# Mutational analysis of a nanobody designed against an acyl-CoA-binding protein-like target

Target, from the frog Eleutherodactylus coqui: MAEAAFQRAKELVRQLRCKPSDVVEVEFNALVKQAHLGNVNTKRPPLRELLARLEWDAWKRLEGTSQSDAMIRCINMAEELRLKDCKP

Starting nanobody (VHH): EVQLVESGGGLVQPGGSLRLSCAASGRWSSVKLLGWFRQAPGKGRELVASILRSAPQTYYPDSVEGRFTISRDNAKRMVYLQMNSLRAEDTAVYYCAADSRSPGAPPSYYWGQGTQVTVSS

Predicted complex (target, then binder):
Amino acid sequence: MAEAAFQRAKELVRQLRCKPSDVVEVEFNALVKQAHLGNVNTKRPPLRELLARLEWDAWKRLEGTSQSDAMIRCINMAEELRLKDCKP
Amino acid sequence: EVQLVESGGGLVQPGGSLRLSCAASGRWSSVKLLGWFRQAPGKGRELVASILRSAPQTYYPDSVEGRFTISRDNAKRMVYLQMNSLRAEDTAVYYCAADSRSPGAPPSYYWGQGTQVTVSS
């Protein structure tokens, strides 16, 4: 149940007509990683890799969030983004 | 689908300064990372500065740290490279670059045409 809704949430965000802000995108992708993989399990990327470091740091900040809680947060966030998509 | 146009290159004496500009058009919102690369004759392209589009973090290799500063103006869709204390070894074609890779897609850089910087006494 939650897993099917989680998969729909990922696809919903991929299909948004108006791209969310970079901050929102990074937060959502970090929640997806926490939901899939749990806590961060890789080394922090080197300084040169600015984008990878930003993404890793966002995932690290979720350390301790259960996979089920991360799924729920993804589902809720996707719905919020759907409601705001390209709103005049 | 992002187009980049550099300007500001030229001839400058050692110790001098130069400011490069890069105007971006197209899908600016898809750009995650902006950078400047340079290529000296017979060498590969070398990253000299990068900046996140939506965050203040920057990166410089040791060869230019303290002399070069990257900046951006998101409202104007401009990227800048301030180059100070220029040396002969900084002579190269400088390229503006934008990384617009989406999650799960291959890395994708868009490149400008390049602008020549020549440091000569």

The site paired acidic target residues D22 and E25 with a leucine-rich stretch from L47 to L54. In the starting model, binder R53 formed a salt bridge with D22, and binder K32 with E25. Binder L33, L52 and Y59 gathered around target L50. Numbering is sequential along each chain and follows no antibody scheme. All structures and judgments of binding here came from computation, not experiment. Each variant was built on and compared with the incumbent, the best design up to that point.

## The three loops at the rim of the site

S30D/Q57Y/P103I was predicted to be severely damaging. The original side chains had only grazed target K19, L50 and N29, respectively, yet the variant could not be placed reliably. Such slight contacts did not explain the result.

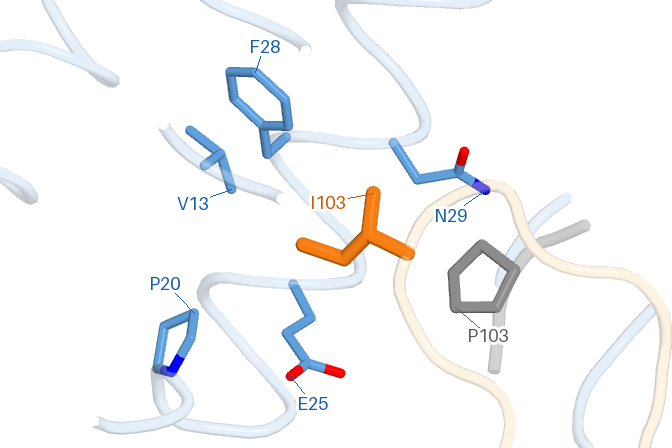
P103I near target E25, F28 and N29, with the old side chain gray, the new one orange and target residues blue. These views use one predicted model apiece and draw its polar contacts as dashes; the description keeps to bonds found in a majority of the models.

S30Y/L52G/S54N was computed to be highly unfavorable, and its pose was uncertain. Binder L52 had rested against target L50, L51 and L54, while binder S54 had hydrogen-bonded to target D22. Glycine plausibly left the leucine patch uncovered, although its effect was not isolated.

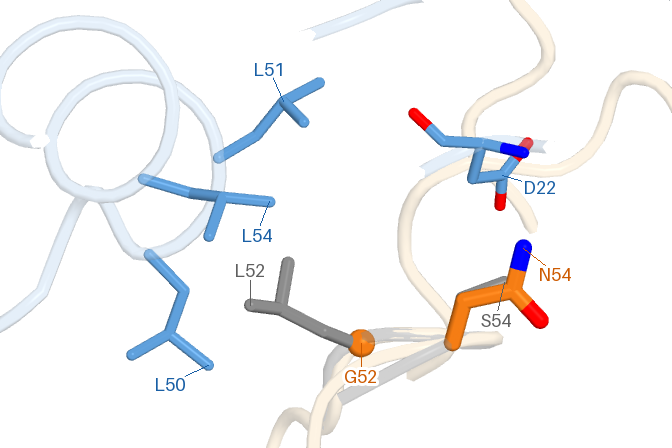
L52G and S54N overlaid on the earlier pose, with target D22, L50, L51 and L54.

S54E/A55F/G104Y was predicted to strengthen binding and became the incumbent. Alanine had made no stable contact, whereas binder F55 reached target D22, V23, V26 and L54, a largely nonpolar surface suited to a phenyl ring. Binder Y104 gained contact with target R14. Binder E54 stayed against target D22 despite their like charges, so the added packing may have outweighed some repulsion.

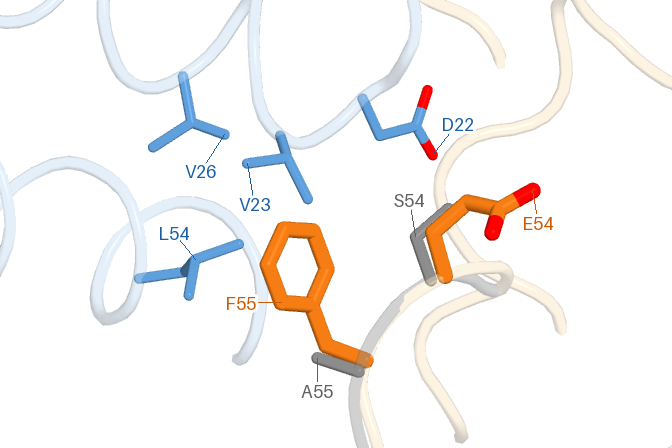
A55F and S54E beside target D22, V23, V26 and L54.

S30Y/R101S/Y104E was predicted to be tolerated, with essentially no change, and was not retained. Binder Y30 settled against target K19, but position 104 lost target R14 and position 101 lost its faint contacts. A salt bridge that binder K32 had by then formed with target D22 also disappeared. Gains and losses may have cancelled.

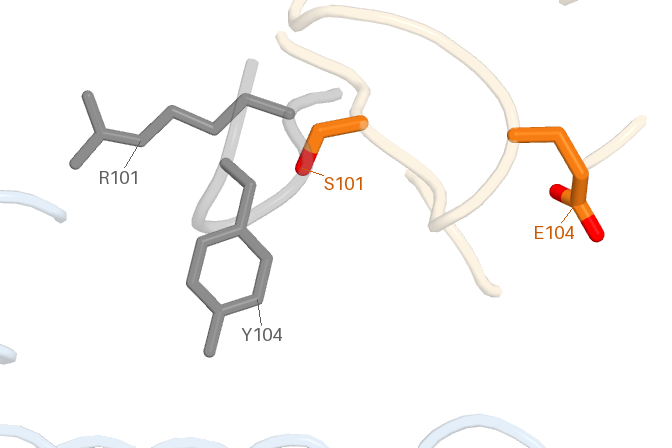
Y104E and R101S, with the old binder overlaid on the new pose and no target residue close enough to draw.

With S29M/I51V/Y104P, the modelled interaction got stronger, and all three mutations were carried forward. Binder positions 29 and 51 remained marginal, and P104 gave up the contact with target R14. Its neighbor P103, however, now lay against target L51 and A52. Proline restricts the backbone, so a repositioned CDR3 was one possible explanation.

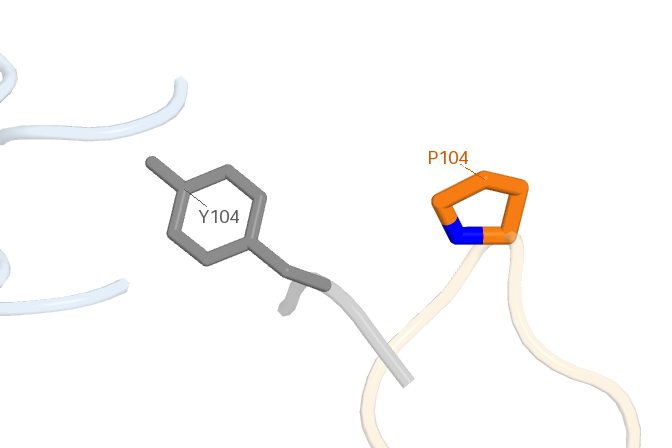
Y104P, with the old binder overlaid on the new pose and no target residue within drawing range.

## CDR2 and the hydrophobic patch

L52P/F55H was predicted to weaken binding greatly, and no dependable pose emerged. Binder L52 had covered target L50 and L51, and binder F55 the adjoining surface around target V23 and V26. Proline may have distorted CDR2, and the more polar histidine probably matched the valines less well.

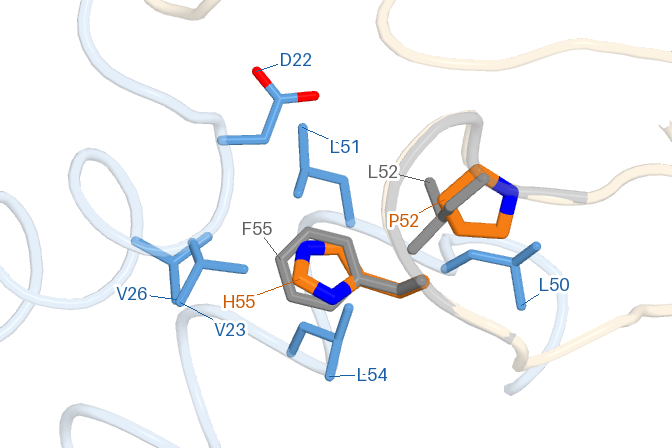
F55H and L52P overlaid on the earlier pose, with target V23, V26, L50, L51 and L54.

E54K/Y59A/S102T was computed to be strongly unfavorable. Binder K54 formed a salt bridge with target D22, but binder K32 lost its bridges to D22 and E25, and binder R53 its bridge to D22. Binder A59 kept contact with target L47 and L50 but no longer reached R48. The added lysine may have competed with existing charge pairs, and new contacts elsewhere did not compensate.

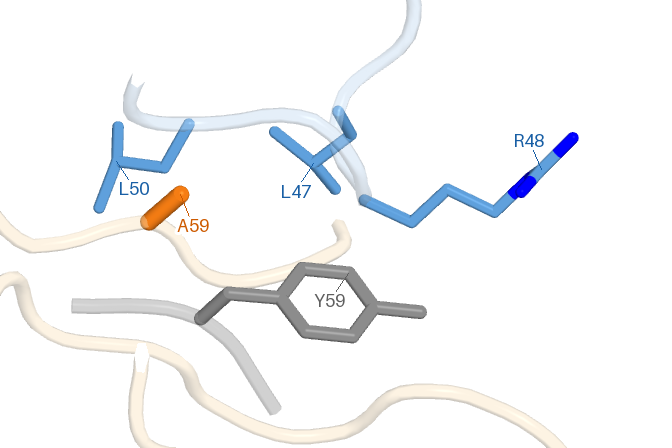
Y59A beside target L47, R48 and L50.

For T58V/Y59M/P103I, the modelled interaction became far weaker and the pose unreliable. Binder Y59 had spanned target L47, R48 and L50, binder P103 had met target L51 and A52, and binder T58 had been peripheral. Losing either the flat aromatic ring or the rigid proline could have contributed.

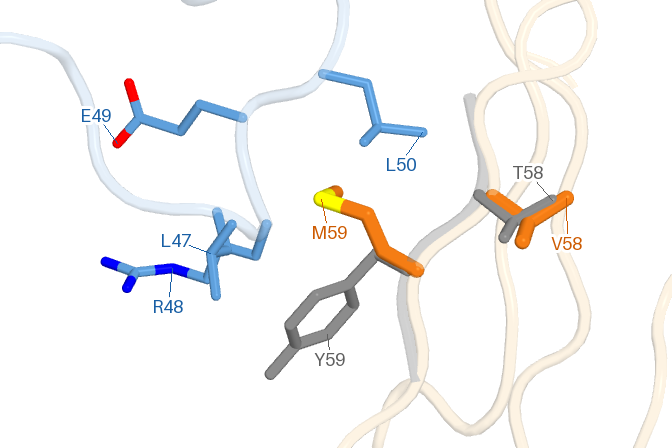
Y59M and T58V overlaid on the earlier pose, with target L47, R48, E49 and L50.

L33I/F55L/R101K was predicted to be damaging. Binder L55 retained target V23 but lost D22, V26 and L54, suggesting that this position needed breadth as well as hydrophobicity. Binder I33 lost target L50, binder K101 made no lasting contact, and the bridge from binder R53 to target D22 broke.

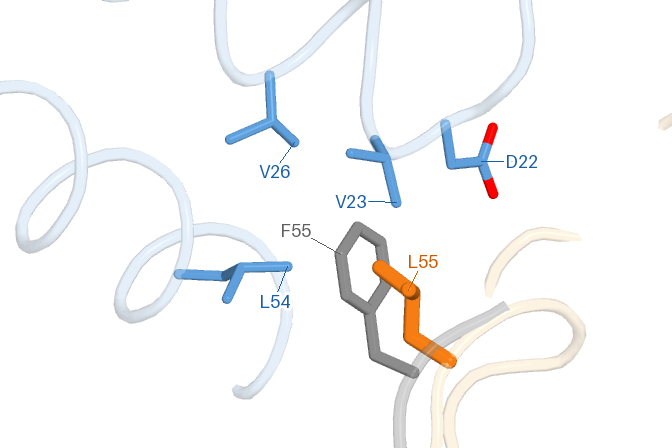
F55L beside target D22, V23, V26 and L54.

## CDR3, the helical face and the acidic residues

P103F/P104Y was predicted to be advantageous and became the incumbent. Binder F103 contacted target D22, E25, V26, L51 and E55. Binder Y104 lay against target N29, A30, K33 and E55, with backbone-mediated hydrogen bonds to E55. Binder R101 gained a salt bridge to target E55, although binder K32 lost its bridge to D22 and binder F55 lost V26. Tyrosine at 104 had earlier met only target R14, so its new role probably depended on the surrounding sequence.

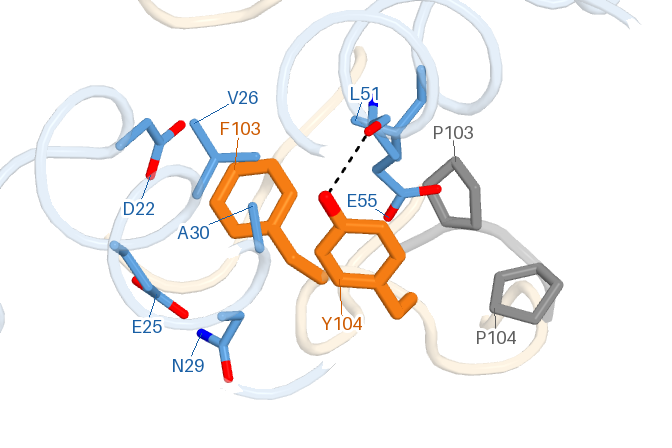
P103F and P104Y near target E25, V26, N29, A30, L51 and E55, with the old binder overlaid on the new pose.

K32R/E54D/Y59L was computed to be very unfavorable, with no trustworthy placement. Binder K32 had touched target D22 and L51, and binder E54 had hydrogen-bonded to the D22 backbone. Both mutations there preserved charge, pointing to side-chain geometry or to the accompanying loss of the binder Y59 ring.

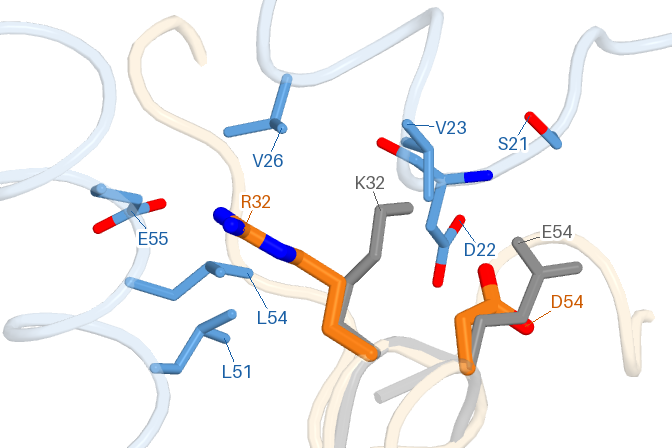
K32R and E54D overlaid on the earlier pose, near target S21, D22, V23 and L51.

Y59F/F103N made the modelled interaction much weaker. Binder F59 kept the same partners as tyrosine, whereas binder N103 merely brushed target E55, and binder R101 lost its hold on target L51 and E55. These changes implicated the missing ring at 103, although a role for the tyrosine hydroxyl was not excluded.

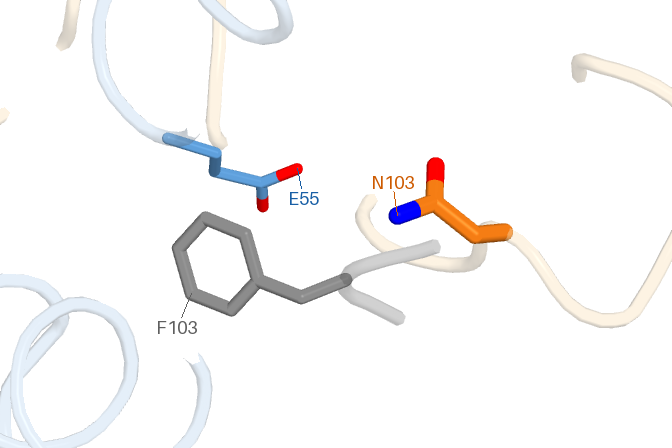
F103N beside target E55, with the old binder overlaid on the new pose.

K32E/F55Y/R101Y was predicted to be highly damaging, and the complex was poorly defined. The mutations put an acid where binder K32 had met target D22, added a hydroxyl near the nonpolar patch, and removed the charge paired with target E55. Any of these could have mattered.

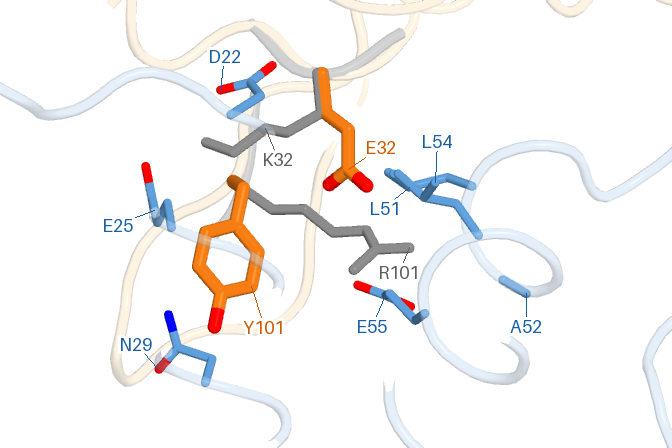
K32E and R101Y overlaid on the earlier pose, near target D22, E25, L51 and E55.

S50Y/E54K/F103R was predicted to weaken binding sharply and yielded no credible pose. Binder S50 had only skimmed target L50, and tyrosine may have crowded it. At binder position 103, arginine might complement nearby acids but probably could not replace a phenyl ring against target V26 and L51. The effect of E54K could not be separated.

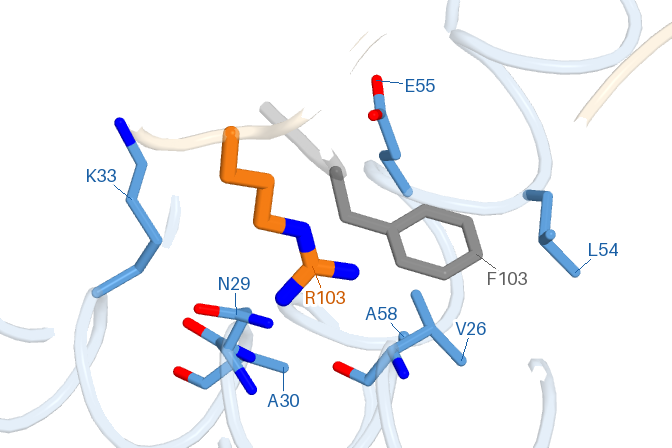
F103R overlaid on the earlier pose, near target V26, N29, L54 and E55.

E54L/Q57D/Y104G was computed to be unfavorable. Binder G104 kept a backbone hydrogen bond to target E55 but lost the ring's packing, and binder F103 parted from target L51. Leucine at binder position 54 lost the hydrogen bond to target D22, while binder D57 remained peripheral. Both loops appeared less well seated.

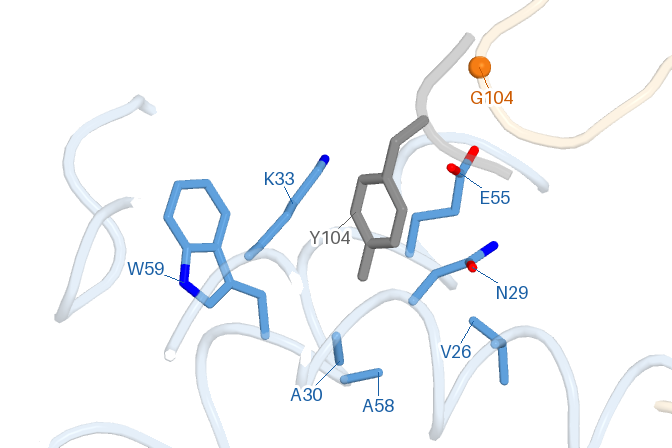
Y104G beside target N29, A30, K33 and E55.

With L33Y/R101K/Y104N, the modelled interaction got far weaker, and no reliable pose was found. Binder L33 and R101 had both contacted target L51, which tyrosine and lysine may have fitted poorly. Asparagine was probably too small to cover target N29, A30 and K33 as binder Y104 had.

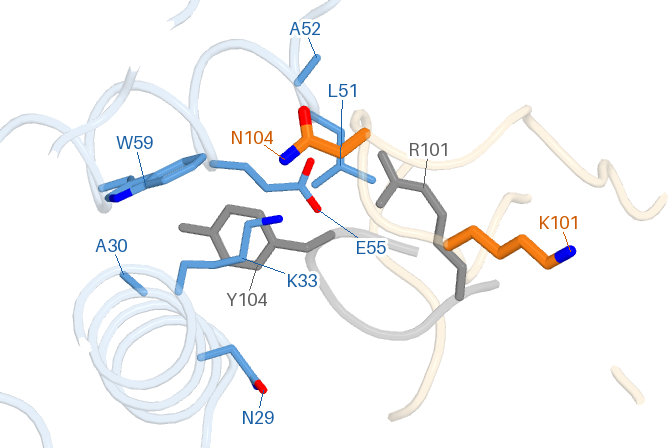
Y104N and R101K overlaid on the earlier pose, near target N29, A30, K33, L51 and E55.

## The interface as a whole

The best design carried S29M/I51V/S54E/A55F/P103F/G104Y relative to the start. It was computed to be far more favorable than the starting nanobody, and its interface was predicted with confidence.

Final nanobody: EVQLVESGGGLVQPGGSLRLSCAASGRWMSVKLLGWFRQAPGKGRELVASVLREFPQTYYPDSVEGRFTISRDNAKRMVYLQMNSLRAEDTAVYYCAADSRSFYAPPSYYWGQGTQVTVSS

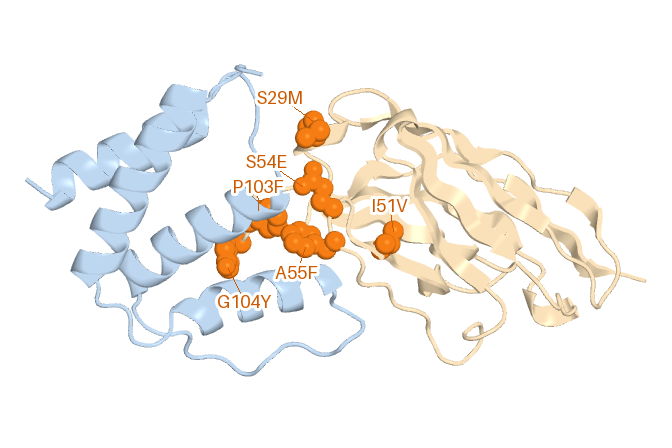
The final complex, with the target pale blue, the binder pale orange and side chains differing from the start as orange spheres.

The predictions favored broad hydrophobic and aromatic coverage of this target. In CDR2, that meant leucine at 52 on target L50, L51 and L54, phenylalanine at 55 beside target V23, and tyrosine at 59 across target L47, R48 and L50. In CDR3, it meant phenylalanine at 103 against target V26 and L51, and tyrosine at 104 along target N29, A30 and K33. Favored polar support came from binder R53 and R101, paired with target D22 and E55, respectively, and from binder K32 and E54 beside D22.

The predictions disfavored variants that shrank these packed nonpolar side chains, made them more polar, or put glycine or proline at binder position 52. Variants with lysine at binder position 54 also fared poorly despite the neighboring acid. Because every variant combined mutations, these preferences remain inferences about individual positions.